# Interface edits in a minibinder against a probable chorismate pyruvate-lyase

The target was a probable chorismate pyruvate-lyase from Commensalibacter.

Target sequence: MIKLCWQNYNEIKDQLSIVEKDWLFDKGSLTKRLIELSQNAFSLEILSEKKQFLREDEYTILNISSLQQAWVREVILKGNDTPWVYARSIILSDSIKENDPETLKNIGKQPLGSMLFNRGSFNRSIIEVTRYPKEIISLEYIHTYLWARRSCFKSNTQTILVQEIFLPEFWKANL

Starting binder sequence: NDDEGEIIRFDFTGMDPDFVEWMFFQFMMLGFFAEAAGNPKVRRAKNRFLRKLAQPGITADQMKDEVDNVIEEMLEILERQ

The predicted pose of the binder on its target:
């Protein structure tokens, strides 16, 4: 079993290049930064969105029982039609109730032109980084690791764990 | 189609980055809501919405309209239950 070891900046900095530090520990919007880098040639593919059981490291940071399932969304972010980032997001919500119209109406009322997570609706944890094995992403089985980062966004009613795995073509195109 | 496993691609080329972030949030939360509702009609409405957004040549204004449309459709479905 491959065990993920998530490390903060002070724990990992001496193992990172300047470029890796700049991307992995950037507290700004990765999505906006990728769009700019692609010169507005940006696309997204949804790979999966369903309830599922989680990895042990995910259960630990979310502080929930391994008997629970959670909503998981997996996407590929592409610049110039090239896969740059695999993203795995996990959503927990205490306030979503079956058939709750107010929850649905609030989704539609989010303001344009601002990132919800940066307007003080959510508090972001520190960024942690790990060497992410490719076999977790269901890529061809090889013993290669990818740089990945995670952080948790928490509001009064929702917790979202965001994990972003930088794919090999990202580093090749942007070094 | 209600069958999972199909990869749906969305092209945001030329769109404002703030709008793209807003759309990512809409995708995530509407998908989560549709699953939490446990209602096949709501899930089908979400899938139709995603397919409309994946159409070539769709504009940001059209995407915004489709968010409003799918929310209204989901609300109507839930009121009938």
């Amino acid at each position: 079993m491959i065990k993920l070891c998530w490390q903060n900046y002070n724990e990992i900095k001496d193992q990172l290049s300047i470029v890796e530090k700049d991307w992995l520990f950037d507290k700004g919007s990765l999505t906006k930064r990728l769009i700019e880098l692609s010169q507005n040639a940006f696309s997204l593919e949804i790979l999966s969105e369903k309830k599922q059981f989680l990895r042990e490291d995910e259960y630990t940071i979310l502080n929930i029982s391994s008997l629970q399932q959670a909503w998981v969304r997996e996407v590929i972010l592409k610049g110039n039609d090239t896969p740059w980032v695999y993203a795995r997001s996990i959503i927990l919500s205490d306030s979503i109730k079956e058939n709750d119209p107010e929850t649905l109406k609030n989704i539609g009322k989010q303001p344009l032109g601002s990132m919800l997570f940066n307007r003080g609706s959510f508090n972001r944890s520190i960024i942690e980084v790990t060497r992410y094995p490719k076999e977790i992403i269901s890529l061809e089985y090889i013993h290669t690791y990818l740089w990945a980062r995670r952080s948790c966004f928490k509001s009064n009613t929702q917790t979202i764990l965001v994990q972003e795995i930088f794919l090999p073509e990202f580093w090749k195109a942007n070094l | 189609n209600d069958d999972e496993g199909e990869i749906i691609r969305f092209d945001f080329t030329g769109m404002d980055p703030d709008f793209v972030e807003w759309m990512f949030f809409q995708f995530m939360m509407l998908g989560f809501f549709a699953e939490a509702a446990g209602n096949p009609k709501v899930r089908r409405a979400k899938n139709r919405f995603l397919r409309k957004l994946a159409q070539p040549g769709i504009t940001a204004d059209q995407m915004k309209d489709e968010v409003d449309n799918v929310i209204e459709e989901m609300l109507e479905i839930l009121e009938r239950q």

All structures were computed rather than measured, so every effect on binding is a prediction.

## 1. Arg9Met, Asp18Ser, Gln26Leu and Ile71Met

Swapped into the starting design, which was the first baseline, Arg9Met, Asp18Ser, Gln26Leu and Ile71Met impaired predicted binding. The binder lost the salt bridge from Arg9 to target Asp81, and that from Asp18 to target Lys32 became a hydrogen bond. Leu26 could not reproduce glutamine's hydrogen bond to the backbone of target Ile107. These polar losses probably outweighed Met71's added contact with target Gly108.

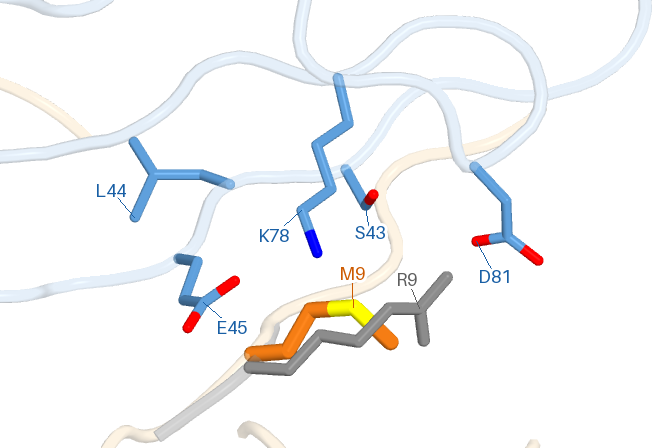
Arg9Met beside target Ser43, Glu45 and Asp81, with the old side chain gray, the new one orange and target residues blue. The close-ups each come from a single predicted structure, whose polar contacts are dashed; some don't hold up in repeat predictions, and the text doesn't count them.

## 2. Asp11Met, Trp22Thr, Gly31Val and Ala36Tyr

The predicted effect of Asp11Met, Trp22Thr, Gly31Val and Ala36Tyr was strongly unfavorable, and the variant could not be placed reliably on the target. In the binder's first helix, Trp22 had rested against target Leu112 and hydrogen-bonded to the backbone of target Gln110. Threonine may have been too short to do either, or the added bulk at binder positions 31 and 36 may have crowded the interface.

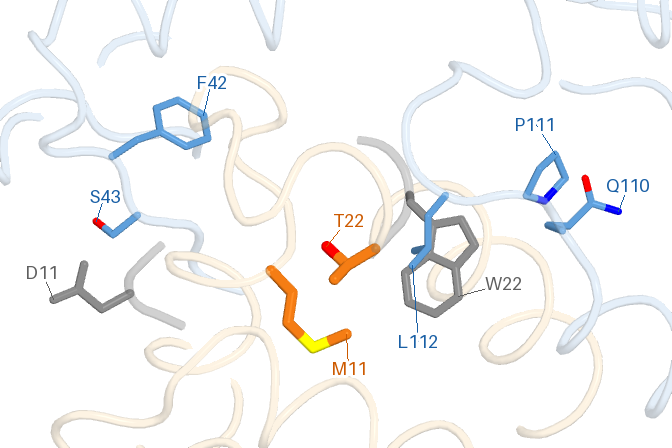
Trp22Thr and Asp11Met laid onto the baseline pose, with target Phe42, Ser43, Gln110 and Leu112.

## 3. Phe19Tyr and Leu30Pro

The modelled affinity of the Phe19Tyr and Leu30Pro variant came out far behind the baseline, with no dependable binding arrangement. Binder Phe19 had contacted target Leu112, and binder Leu30 target Ile107. Proline lacks the backbone hydrogen that a helix requires, so distortion of the first helix was a plausible cause, although the edit was not tested alone.

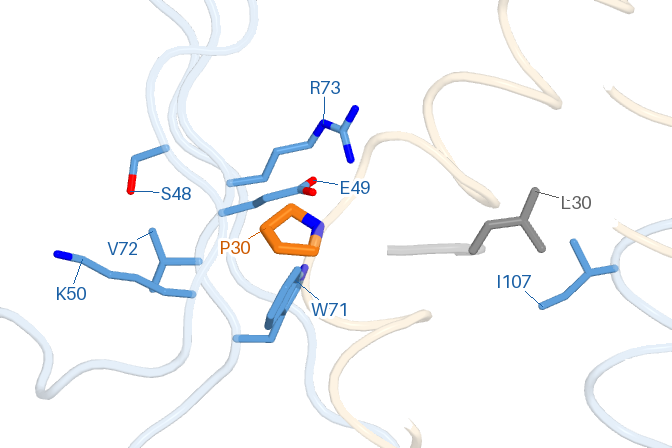
Leu30Pro laid onto the baseline pose, with target Glu49, Trp71, Arg73 and Ile107.

## 4. Phe33Leu and Leu78Ile

Introducing Phe33Leu and Leu78Ile left predicted binding essentially unchanged, and the baseline was retained. Binder residue 33 moved from target Thr103 and Leu104 to Ile107, while residue 78, in the third helix, moved from target Asn99 to Leu104. These hydrophobic exchanges apparently redistributed contact over the same patch.

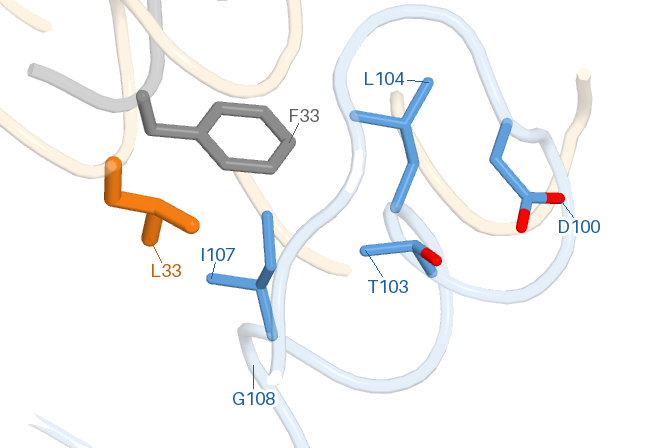
Phe33Leu with target Thr103, Leu104 and Ile107.

## 5. Arg9Trp and Asp18Met

For Arg9Trp and Asp18Met, the computed effect on binding was unfavorable. Trp9 spread over target Ala41, Phe42, Ser43 and Asp81, but neither new side chain was charged, and the salt bridges to target Asp81 and Lys32 disappeared. The backbone bonds from binder Ile8 and Phe10 to target Ile46 and Leu44 also broke, with binder Gly5 pairing to Ile46 instead. Broader packing seemed a poor substitute for matched charges and the original strand pairing.

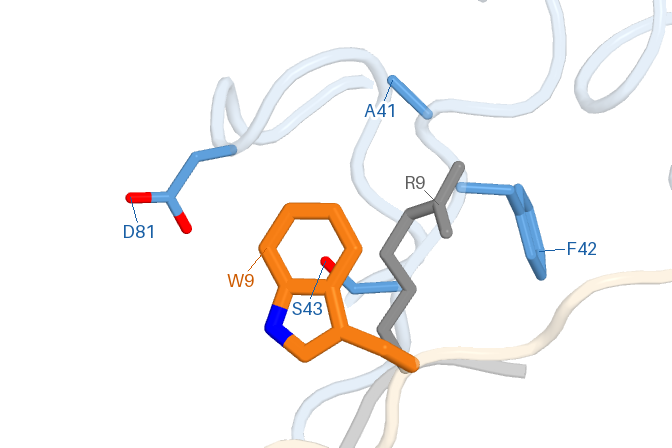
Arg9Trp with target Ala41, Phe42, Ser43 and Asp81, the old binder laid onto the new pose.

## 6. Glu4Gln, Phe33Trp, Glu35Phe and Lys64His

With Glu4Gln, Phe33Trp, Glu35Phe and Lys64His, predicted affinity came out ahead, and this variant became the baseline. In the first helix, Phe35 kept glutamate's contact with target Trp71 and added target Lys51; an aromatic ring suits both an indole and the aliphatic stem of lysine. Trp33 spanned target Asn99, Leu104 and Ile107. Gln4 and His64 hardly engaged the target, making the aromatic edits the likelier contributors, though neither was isolated.

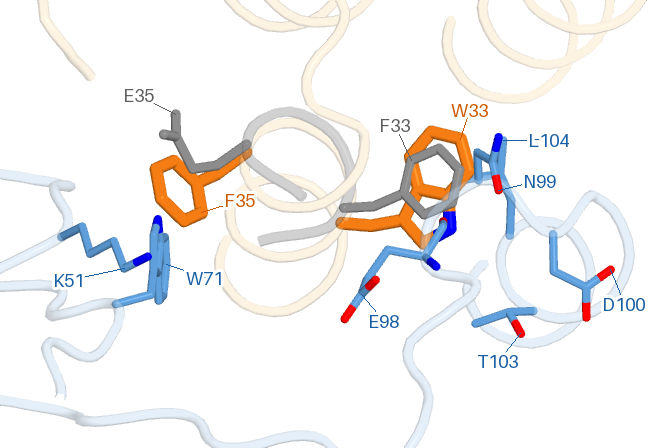
Phe33Trp and Glu35Phe with target Lys51, Trp71, Asn99 and Leu104.

## 7. Trp33Ser and Ala37Trp

Placed in the new baseline, Trp33Ser and Ala37Trp severely impaired modelled binding. Serine gave up the contacts with target Asn99, Leu104 and Ile107, and the tryptophan one helical turn later found no lasting partner. The binder shifted, separating its Met28 from target Arg73. Relocating the large ring thus failed to replace the lost packing.

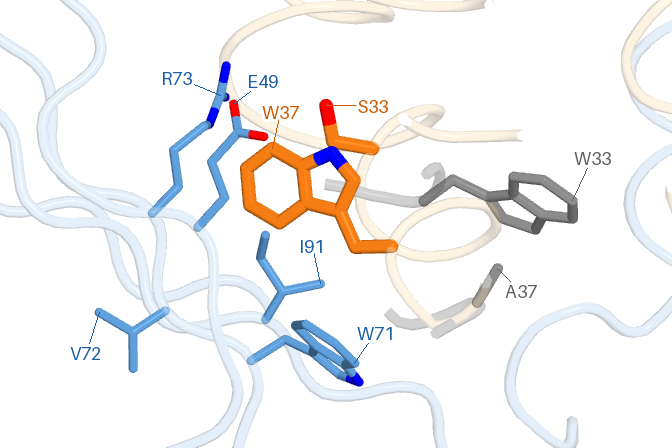
Trp33Ser and Ala37Trp with target Trp71, Arg73 and Ile91, the old binder laid onto the new pose.

## 8. Gly14Gln and Leu78Asn

Gly14Gln with Leu78Asn was highly unfavorable for predicted binding. Local contacts did not explain the loss: binder residue 14 kept its backbone bond to target Asn40, and residue 78 only grazed the target before and after. The binder moved, however, its Trp22 leaving target Gln110 and Leu112 as its Glu21 reached target Arg119. Glycine may have allowed a loop conformation that glutamine strained.

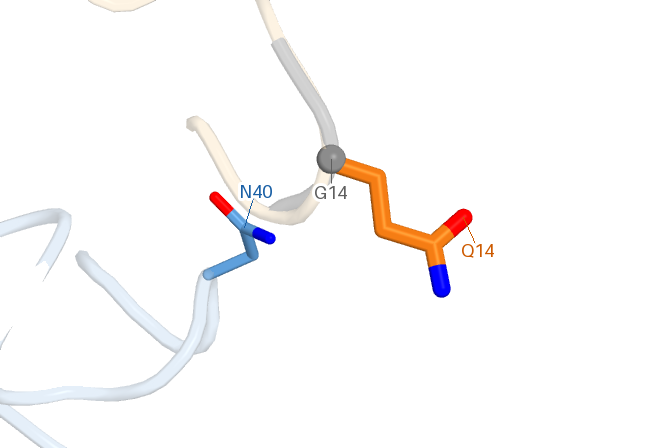
Gly14Gln beside target Asn40, the old binder laid onto the new pose.

## 9. Phe10Ile and Trp33Phe

The computed affinity of the Phe10Ile and Trp33Phe variant exceeded that of the baseline, and both edits were carried forward. Ile10, a β-branched residue suited to strands, preserved the backbone bond to target Leu44 but lost phenylalanine's side-chain packing. The restored Phe33 made no persistent contact.

The gains lay elsewhere: the binder shifted so that its Glu21 and Phe25 engaged target Arg119 and its Phe24 reached target Val75, while its Trp22 disengaged. A similar rearrangement had accompanied the loss in step 8, so these contacts could not fully explain the improvement.

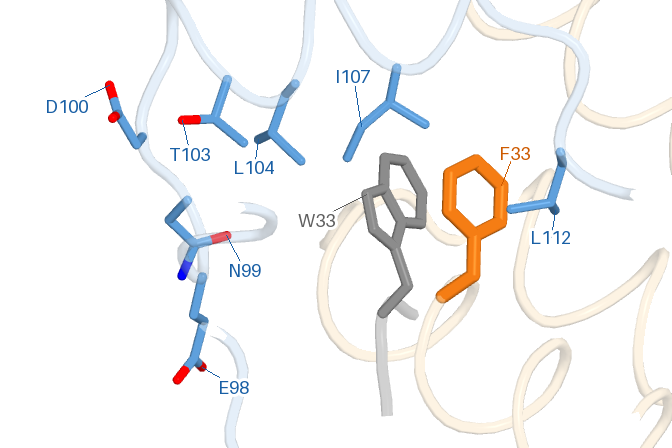
Trp33Phe with target Asn99, Leu104 and Ile107.

## 10. Asp11Met and Phe32Ile

Substituting Asp11Met and Phe32Ile sharply weakened predicted binding and left the binder's placement uncertain. Phe32 had lain against target Trp71, Ile91, Ser93 and Ile96, a largely hydrophobic surface that the shorter, branched isoleucine might fill poorly. Asp11 had made only glancing contact, but its replacement also featured in the large loss of step 2 and could not be excluded as a cause.

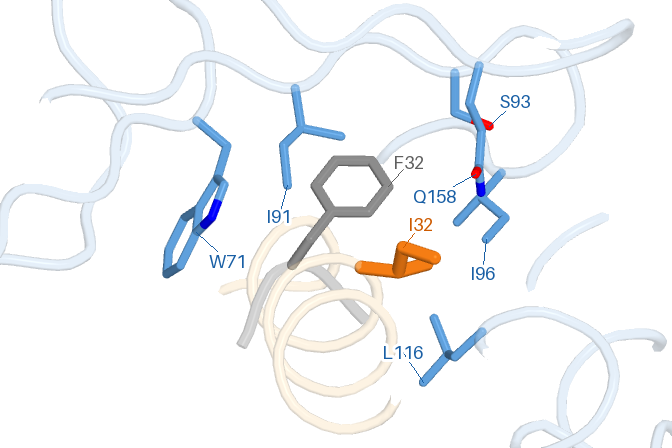
Phe32Ile laid onto the baseline pose, with target Trp71, Ile91, Ser93 and Ile96.

## 11. Phe35Leu and Leu78His

The modelled effect of Phe35Leu and Leu78His on binding was unfavorable. Leu35 still touched target Trp71 but exchanged target Lys51 and Glu98 for Lys50. His78 gained a hydrogen bond to the backbone of target Asn99, yet the binder shifted and lost its contacts with target Arg119. The result was consistent with a preference for a flat ring at position 35, though either edit could have been responsible.

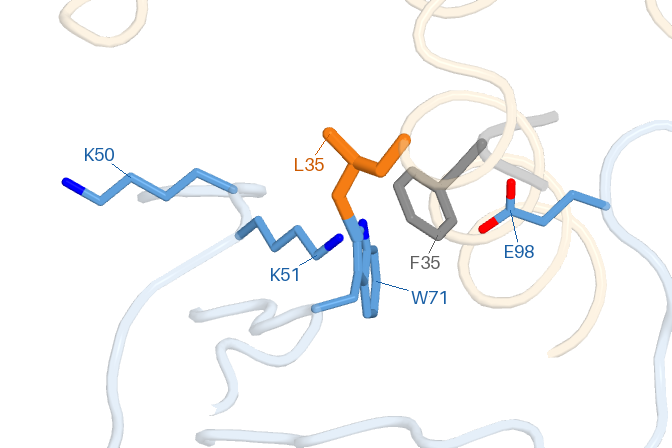
Phe35Leu with target Lys50, Lys51, Trp71 and Glu98.

## 12. Arg9Pro and Glu21Ile

Set against the baseline, the Arg9Pro and Glu21Ile variant fell far behind in predicted affinity. Glu21 had hydrogen-bonded to target Ser29 and formed salt bridges with target Lys32 and Arg119; isoleucine merely leaned on target Thr31 and Lys32. Pro9 removed the salt bridge to target Asp81 and constrained the binder's pairing strand. The loss of complementary charge at both sites probably contributed.

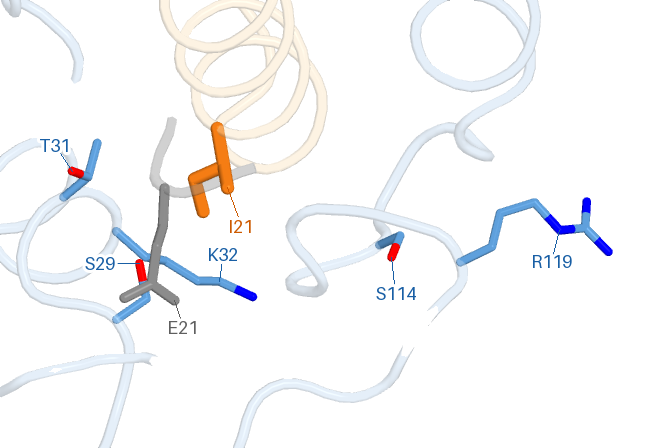
Glu21Ile with target Ser29, Thr31, Lys32 and Arg119.

## 13. Pro17Glu, Val20Trp, Gly31Lys and Gly38Leu

Together, Pro17Glu, Val20Trp, Gly31Lys and Gly38Leu greatly impaired computed binding, and no trustworthy complex emerged. Binder Pro17 and Val20 had both fitted against target Ile35, where a charge or a bulky indole might be hard to accommodate. Gly31 lay near target Glu49 and Trp71, and enlarging it accompanied a large loss, as in step 2. Crowding was plausible but could not be assigned to one edit.

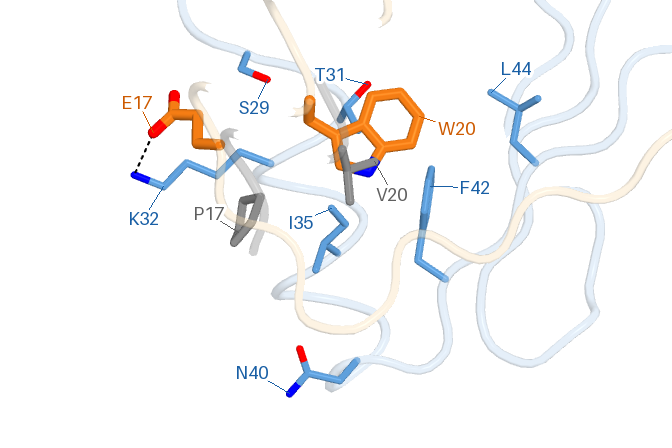
Val20Trp and Pro17Glu with target Lys32, Ile35 and Phe42.

## 14. Asp2Glu and Phe12Ile

Asp2Glu and Phe12Ile were about neutral for predicted binding and were not kept. In the loop after the binder's first strand, Ile12 maintained the backbone bond and packing with target Phe42 and also reached target Ile35. Binder residue 2 stayed unengaged. Neighboring hydrogen bonds were gained with target Phe42 and Ser43 and lost with target Asn40, changes that apparently cancelled.

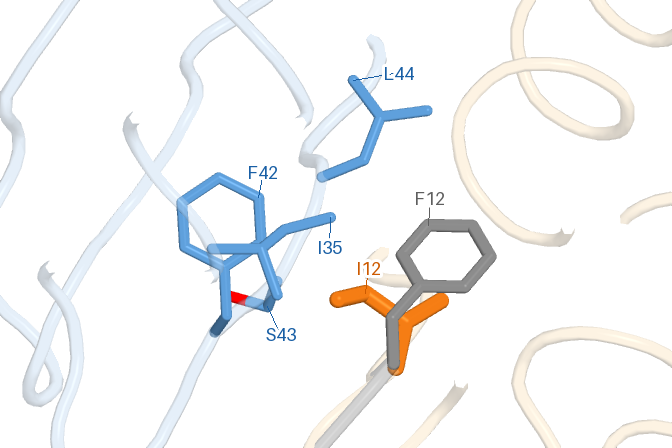
Phe12Ile with target Ile35, Phe42, Ser43 and Leu44.

## 15. Phe24Glu and Phe27Gln

The expected affinity of the Phe24Glu and Phe27Gln variant came out ahead, making it the baseline. Glu24 relinquished target Val75 and Leu77 but stayed against target Leu44 and hydrogen-bonded to target Thr31. Where Phe27 had covered target Leu44, Ile46 and Arg73, Gln27 kept the Ile46 contact and hydrogen-bonded to target Glu49 and Arg73.

This surface mixed hydrophobic and polar groups, and probably suited helix side chains with an aliphatic stem and a polar tip. The contribution of each edit remained unresolved.

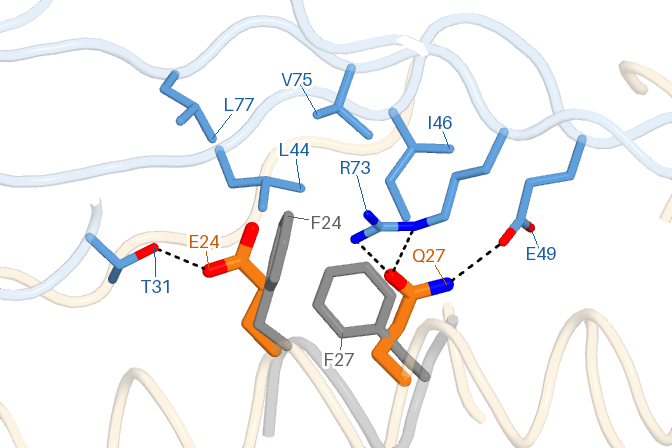
Phe24Glu and Phe27Gln with target Thr31, Leu44, Ile46, Glu49 and Arg73.

## 16. Met29Leu, Phe35Trp, Ala36Met and Leu78Phe

Swapped into the baseline, Met29Leu, Phe35Trp, Ala36Met and Leu78Phe did not appreciably alter predicted binding and were set aside. Leu29 retained target Phe117, and Trp35 retained target Lys51 and Trp71, again compatible with an aromatic preference there. Met36 settled against target Ile96 and Glu98, and Phe78 against target Leu104, but the extra bulk brought no evident net benefit.

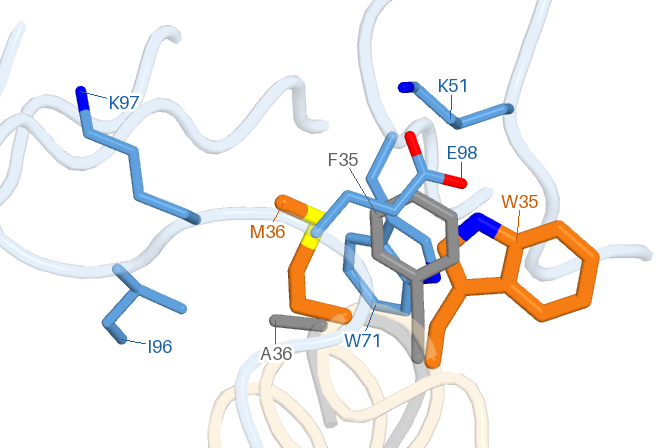
Ala36Met and Phe35Trp with target Lys51, Trp71, Ile96 and Glu98.

## 17. Gln27Lys and Ala37Arg

The predicted effect of Gln27Lys and Ala37Arg was unfavorable, so the baseline stood. Lys27 lost glutamine's hydrogen bonds and brought a positive charge close to target Arg73. The binder shifted, parting its Glu21 from target Arg119 and its Glu24 from target Thr31. Repulsion and these losses probably outweighed Arg37's new hydrogen bond to the backbone of target Asn99 and a salt bridge from binder Glu24 to target Arg73.

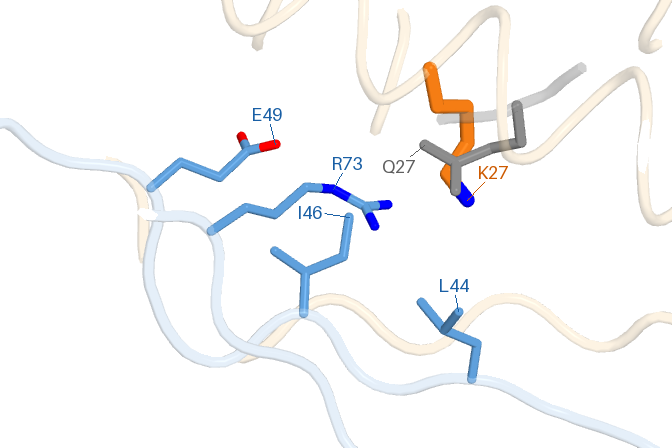
Gln27Lys with target Leu44, Ile46, Glu49 and Arg73.

## The final design and the target's preferences

The best design was that of step 15, whose predicted binding was far better than the start's. It carried Glu4Gln, Phe10Ile, Phe24Glu, Phe27Gln, Glu35Phe and Lys64His, with position 33 returned to phenylalanine.

Final binder sequence: NDDQGEIIRIDFTGMDPDFVEWMEFQQMMLGFFAFAAGNPKVRRAKNRFLRKLAQPGITADQMHDEVDNVIEEMLEILERQ

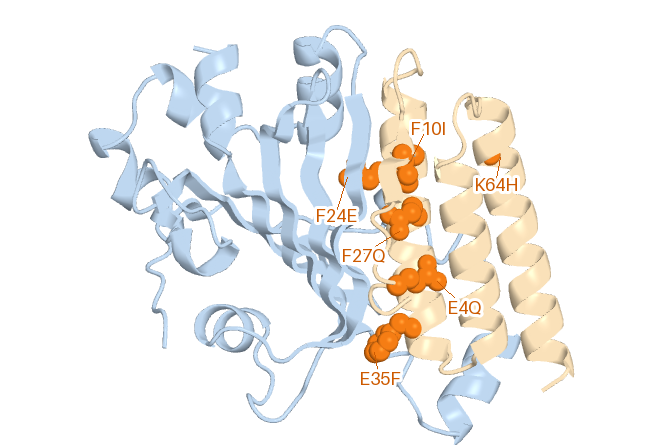
The final complex, with the target pale blue, the binder pale orange and side chains differing from the start as orange spheres.

The predictions favored a binder whose strand and loop, at residues 8 to 14, paired backbone to backbone with target residues 40 to 46. Isoleucine was accommodated at binder positions 10 and 12. Complementary charges were preferred nearby: binder Arg9 for target Asp81, binder Asp18 for target Lys32, and binder Glu21 for target Lys32 and Arg119.

Along the binder's first helix, the favored pattern placed compact Pro17 and Val20 against target Ile35, Glu24 against target Thr31, and neutral Gln27 between target Glu49 and Arg73. Hydrophobic binder residues 25, 28, 29 and 32 covered the surface around target Trp71, Ile91, Phe117 and Ile160. Position 33 accepted several sizeable hydrophobic side chains, while position 35 fared best with an aromatic ring.

The predictions disfavored variants that removed the paired charges, put proline within the strand or mid-helix, enlarged binder Gly14, Val20 or Gly31, or set lysine beside target Arg73. Because every step combined edits, these preferences for individual positions remained inferences.